# Fitting a minibinder to an acidic site on a nucleotidyl transferase domain

This site mixes exposed nonpolar side chains with many carboxylates, so a binder must cover the former without stranding the latter away from water or a polar partner. The target was a polymerase nucleotidyl transferase domain-containing protein from the Parcubacteria group, and the binder had 68 residues. All structures and binding outcomes here were predicted from modeled interfaces, not measured.

Target: MSQLSKQDKNALDEFKKKLADSSKYDLPNLILFGSKARGNARKNSDLDLLIIFKKLTPQKRWLVSDLATEIFLEREIDISPHVYSKKEYEDFLKLQTPFTLSIKKEGITV

Starting binder: MRRYSARLRELLRAARRMFKRFGLEPSEEEIDELIEIFEEAERRSPSRHIRSEFLRSVKEYLERKLAQ

This is the structural model for those sequences.
Amino acid sequence: MSQLSKQDKNALDEFKKKLADSSKYDLPNLILFGSKARGNARKNSDLDLLIIFKKLTPQKRWLVSDLATEIFLEREIDISPHVYSKKEYEDFLKLQTPFTLSIKKEGITV
Amino acid sequence: MRRYSARLRELLRAARRMFKRFGLEPSEEEIDELIEIFEEAERRSPSRHIRSEFLRSVKEYLERKLAQ
Repeated sequence: MSQLSKQDKNALDEFKKKLADSSKYDLPNLILFGSKARGNARKNSDLDLLIIFKKLTPQKRWLVSDLATEIFLEREIDISPHVYSKKEYEDFLKLQTPFTLSIKKEGITV
Repeated sequence: MRRYSARLRELLRAARRMFKRFGLEPSEEEIDELIEIFEEAERRSPSRHIRSEFLRSVKEYLERKLAQ
């Protein structure tokens, strides 16, 4: 179903661990989407990741961006983060765009 | 008048972190070049791939800078 290489899985595991360590009071939900979730990724496709916090702050946005950049520098894996609060995510899904429908159909909690 | 979009601000922050990994800070001229890199990535890529195109281009930029 998902098309994750061993390198992708290792990058995701490190990303999740560092994110959890840095945001222990609001552990985010992570949802893989896009071509790697569908199983039709081209070589070097991004890891498209929804990151959903109960409450969102600028510090959490910076944390996510910094960690994604660190993973890229260390492992050359491209994590493409899409950060929402829980409220924003629920409202976003109601728009029923082709993008949100693909998330509902193909998104994988990781 | 430096009015950067939220996306450009975030990507310049990422680029500064990449420079800092090698003990560097981008000069004002290098910031202008990073903005050109961003604009090229915007032209070449669908919206959700712009970040990865930008980071790869910045990596190549840094490699050339350090290899001289």

Each mutant was built on, and compared with, the best design so far, called the reference.

## The loop and helix 3

The first mutation was H49->E, at a binder loop histidine that only grazed target D46. The predicted interface was far worse than that of the reference. No reliable binding mode emerged, possibly because a new carboxylate sat near D46.

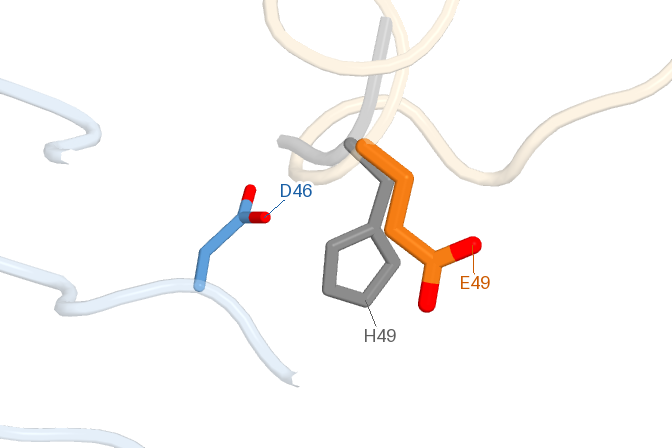
H49->E overlaid on the reference pose near D46, with the old side chain gray, the new one orange and target residues blue. Here and below, any dashes link polar atoms that lie close in one sampled model; the discussion ignores those that don't recur across predictions.

L55->F enlarged a helix 3 leucine that rested against target F72. Modeled binding deteriorated sharply. The mutant could not be placed with confidence, suggesting too little room for a ring.

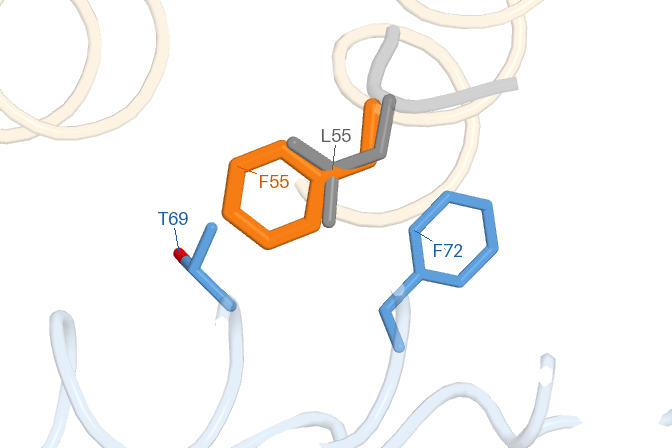
L55->F beside target T69 and F72.

## Helix 1 and its neighbors

R13->Y and R48->D came together. In helix 1, binder R13 packed against target W62 and paired with D66. In the loop, binder R48 lay near target R38, paired with target D48 and made a backbone hydrogen bond to S80. The pair was expected to weaken the complex greatly. The pose became uncertain, and neither mutation could be blamed individually.

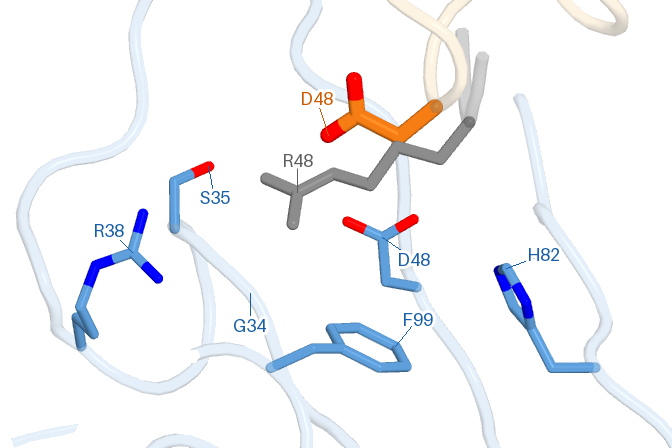
R48->D overlaid on the reference pose near target S35, R38 and D48.

R13->Y was next combined with R17->Y. Both helix 1 arginines formed salt bridges with target D66, and R17 also lay against T69. In a word, the prediction was better, and this mutant became the reference. Binder Y13 covered target W62, S65 and D66 and hydrogen-bonded to D66, while Y17 spanned D66, T69 and E70. Binder M18 gained target T69, though E10 no longer packed against S65 and R48 lost its salt bridge. Broad ring contacts probably outweighed the lost ion pairs, but the tyrosines' separate shares were unknown.

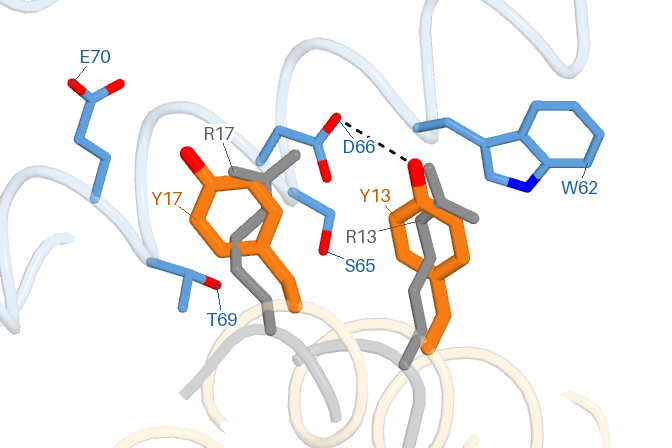
R13->Y and R17->Y against target W62, S65, D66, T69 and E70.

Y17->N replaced the ring lying across target D66, T69 and E70 with a small amide. Computed affinity appeared much lower than the reference's. No dependable pose remained, perhaps because asparagine could not cover that stretch of helix.

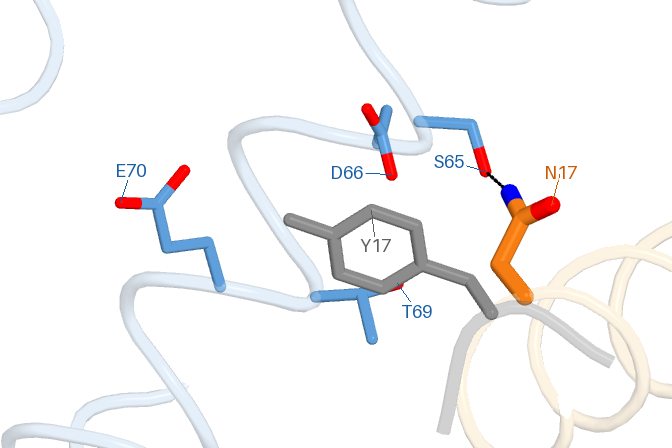
Y17->N facing target D66, T69 and E70.

R51->S and L55->I both altered helix 3. Binder R51 hydrogen-bonded to target T69 and the S65 backbone and touched P81, while L55 met F72. The modeled interface was likely far poorer than the reference's. The complex was ill-defined; serine's short reach, isoleucine's branching or both could have been responsible.

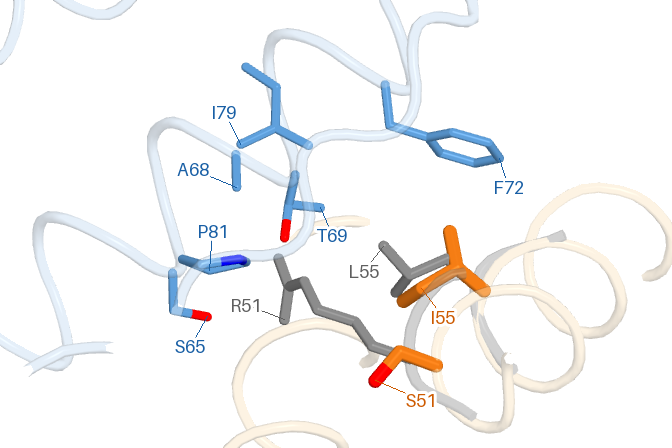
R51->S and L55->I overlaid on the reference pose near target S65, T69, F72 and P81.

Y17->R restored the original arginine over target D66, T69 and E70, while R48->E reversed a loop charge that now only brushed D46 and S80. Predicted binding fell steeply. No credible pose was found. The starting design had accommodated R17, so arginine alone was an incomplete explanation.

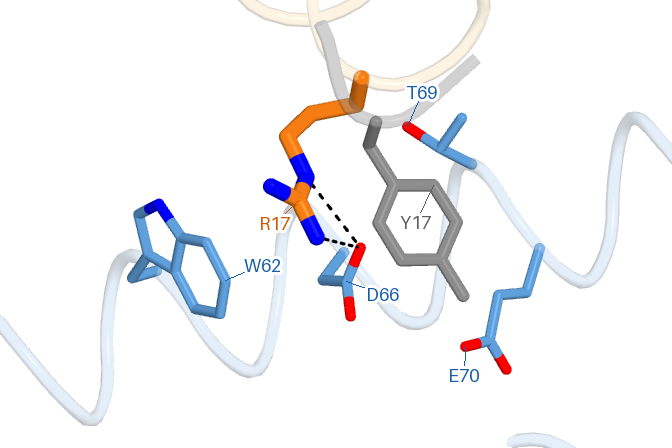
Y17->R near target D66, T69 and E70.

Y17->E put a carboxylate where the ring met target D66, T69 and E70. It was expected to destabilize the complex severely. The binder had no clear placement, consistent with lost ring packing and perhaps repulsion from the two acids.

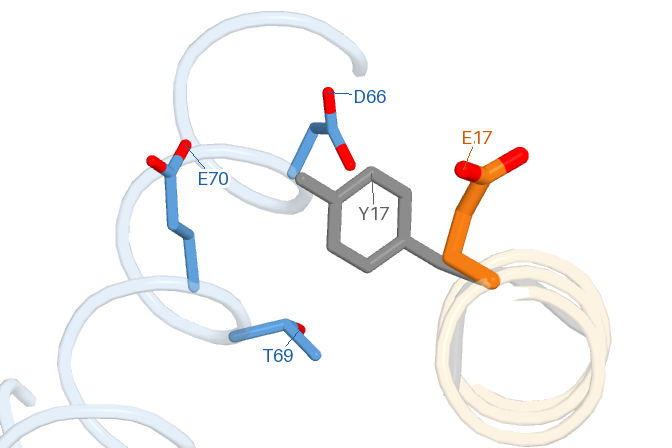
Y17->E facing target D66, T69 and E70.

## Helix 3

R51->N shortened the binder side chain that reached target S65, T69 and P81. The computed verdict was much worse. No trustworthy pose resulted. As with serine, a short neutral residue probably could not replace arginine's reach and charge.

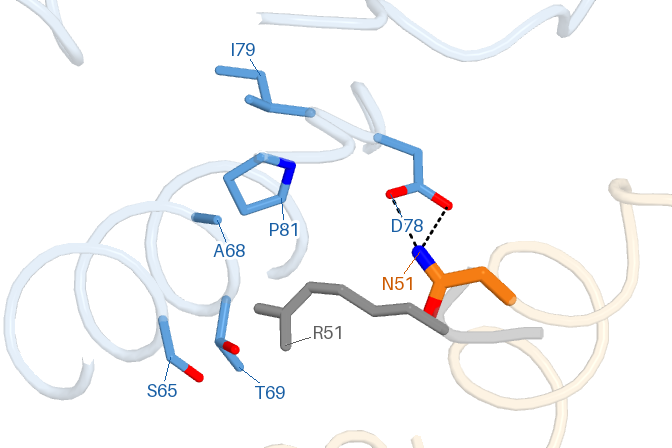
R51->N near target S65, T69, D78 and P81.

S52->G was paired with E60->R. Binder S52 hydrogen-bonded to target D46 and packed against D78, whereas E60 had no lasting contact. Predicted affinity was higher than the reference's, and both mutations were kept. G52 only skimmed D46 and D78, R60 had no stable partner, and binder R21 gained a salt bridge to target E70. Less bulk or a more positive charge may have helped, but the contacts did not settle which.

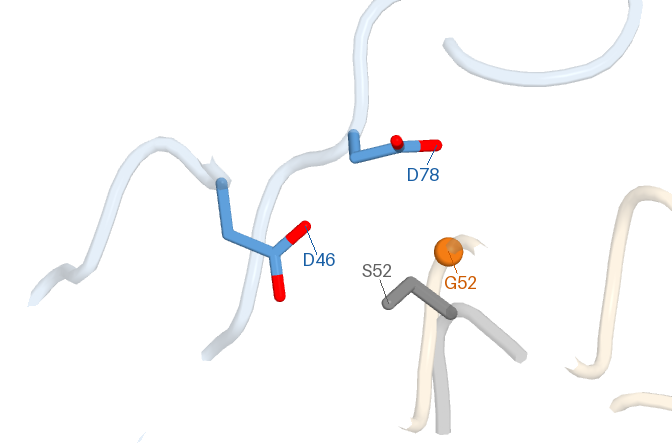
S52->G beside target D46 and D78.

R56->L replaced a binder arginine that lay against target F72 and paired with D78. The predicted interface was likely better, making this the new reference. L56 kept the F72 contact. Binder R51 gave up its hydrogen bond to T69 and paired with D78, which also gained a hydrogen bond from the G52 backbone. Leucine apparently supplied the nonpolar packing while freeing D78 for other partners.

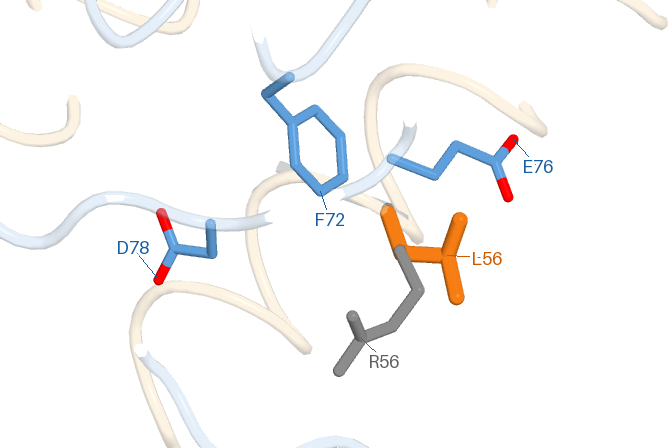
R56->L near target F72, E76 and D78.

## Helix 1 and the loop

Y17->L came with R60->T. Binder Y17 covered target D66, T69 and E70 and now hydrogen-bonded to E70, while R60 had acquired a salt bridge to E76. Modeled binding worsened greatly. No reliable pose survived, and the losses of ring and ion pair could not be separated.

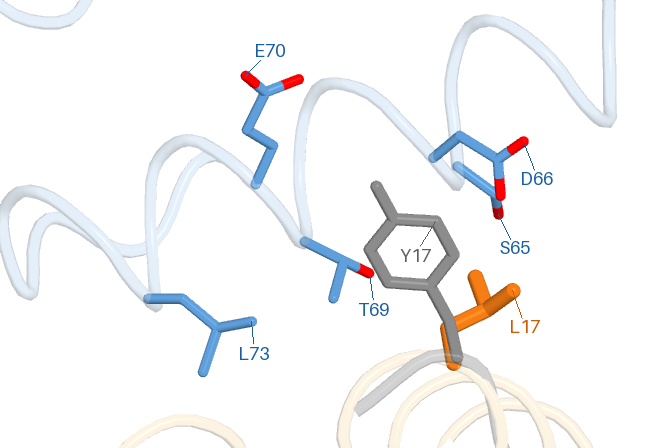
Y17->L near target D66, T69, E70 and L73.

Y17->K, at the same ring over target D66, T69 and E70, accompanied H49->Q, at a loop residue touching target S45. The complex was expected to be far weaker. Its geometry was unresolved. Lysine's complementary charge did not rescue the pair, although glutamine may have contributed to the loss.

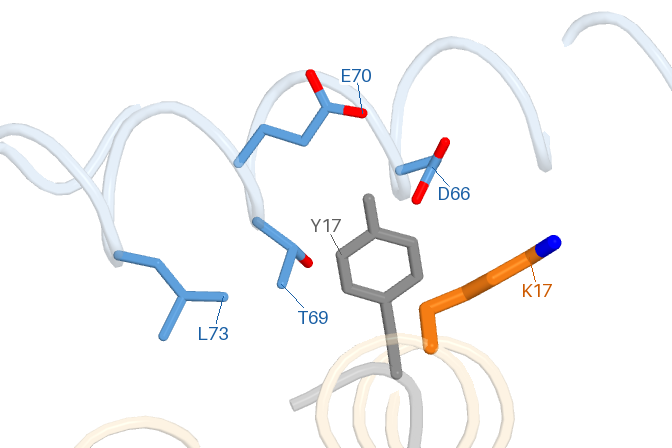
Y17->K facing target D66, T69 and E70.

R48->D was then made alone, with the binder arginine only grazing target D46. The prediction, in a word, was better, and the mutation was carried forward. Binder D48 hydrogen-bonded to target S35, packed against S45 and formed a backbone-to-backbone hydrogen bond with D46. Binder H49 gained contacts with target R42, N44 and the K43 backbone. The shorter residue seemingly let the two loops settle together. Both this mutation and R13->Y had now been accepted, so their earlier joint result probably depended on the surrounding sequence.

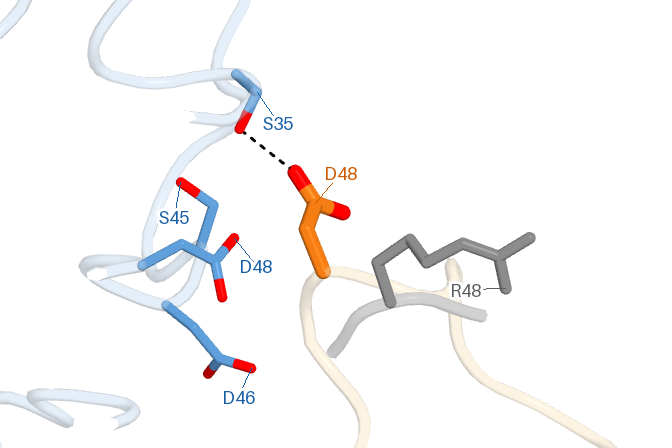
Binder R48->D near target S35, S45, D46 and D48.

M18->S shrank a helix 1 methionine that contacted target T69, F72 and L73. Modeled affinity appeared far below the reference's. S18 reached only L73, binder D48 lost both hydrogen bonds, and H49 lost target R42. Removing this nonpolar support may have shifted the whole binder.

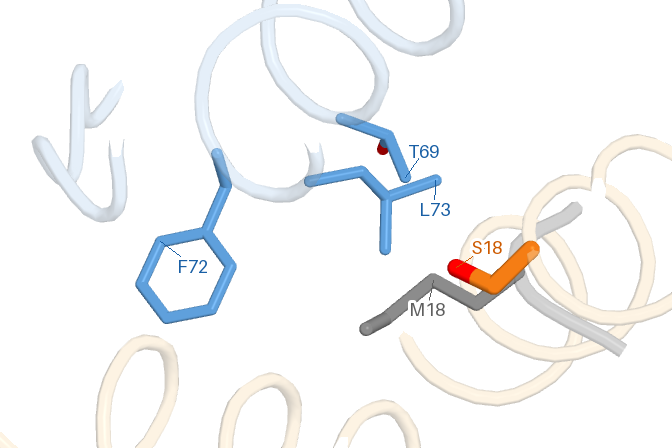
M18->S beside target T69, F72 and L73.

H49->N was combined with R51->F. Binder H49 lay along target R42, N44 and S45, bonding to the K43 and S45 backbones. R51 paired with target D78, touched S80 and bonded to the I79 backbone. The predicted interface was likely much worse. No pose could be trusted. Phenylalanine could not make arginine's polar bonds, but either mutation might have mattered.

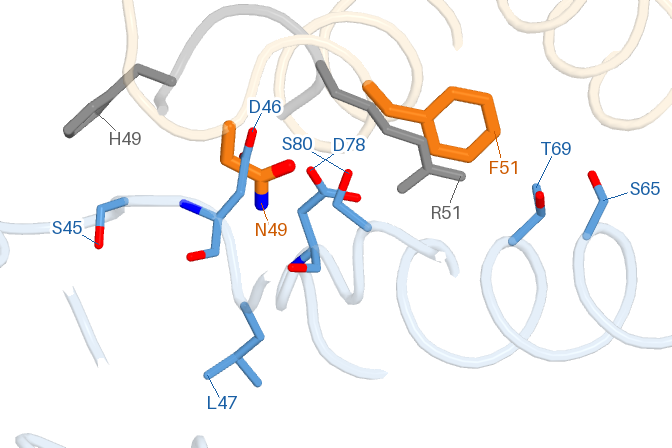
H49->N and R51->F overlaid on the reference pose near target S45, D46, D78 and S80.

Y17->F removed the hydroxyl from the binder ring that covered target D66, T69 and E70 and bonded to E70. Predicted binding remained comparable, and the reference kept its tyrosine. F17 retained all three packing partners, although binder H49 lost target R42. The ring therefore seemed to matter more than the hydroxyl.

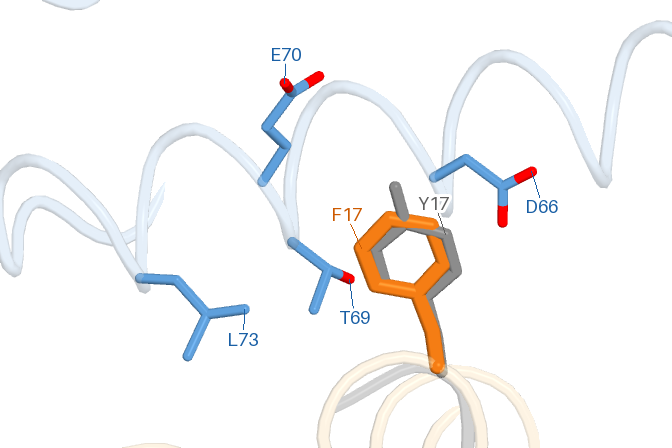
Y17->F against target D66, T69 and E70.

## The whole interface

The best design carried R13->Y, R17->Y, R48->D, S52->G, R56->L and E60->R. It was predicted to bind far better than the start, with a confidently modeled interface.

Final binder: MRRYSARLRELLYAARYMFKRFGLEPSEEEIDELIEIFEEAERRSPSDHIRGEFLLSVKRYLERKLAQ

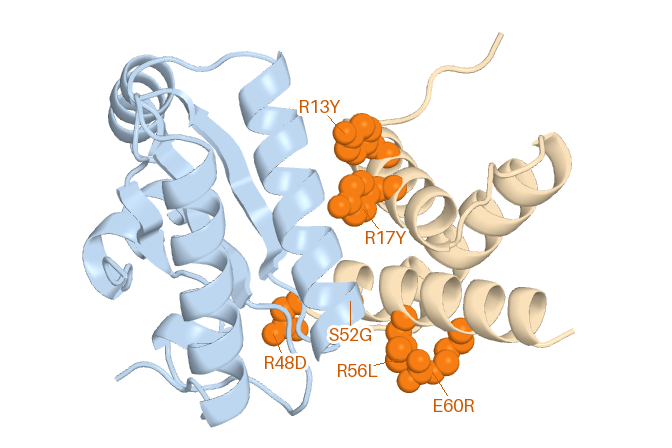
The final complex, with the target pale blue, the binder pale orange and side chains that differ from the start as orange spheres.

The predictions favored aromatic rings along the target helix: tyrosine at binder position 13, over W62, S65 and D66, and tyrosine or phenylalanine at 17, over D66, T69 and E70. Around target F72, they favored flexible nonpolar residues, namely binder M18, L55 and L56.

Binder R51 served as the long, positive partner for target D78, while binder R21 paired with target E70, and binder K59 and R60 with target E76. Against the target loop, the preferred arrangement was binder D48 and H49 with nearby G52, largely bonding to or through backbone. The benefit of G52 was seen only together with R60.

The predictions argued against small polar or acidic residues at binder position 17, shortening 18 or 51, a ring at 55 and glutamate at 49. Despite the site's acidity, they did not favor arginine everywhere: the best design had exchanged it at 13, 17, 48 and 56 for residues that appeared to fit the local surface better.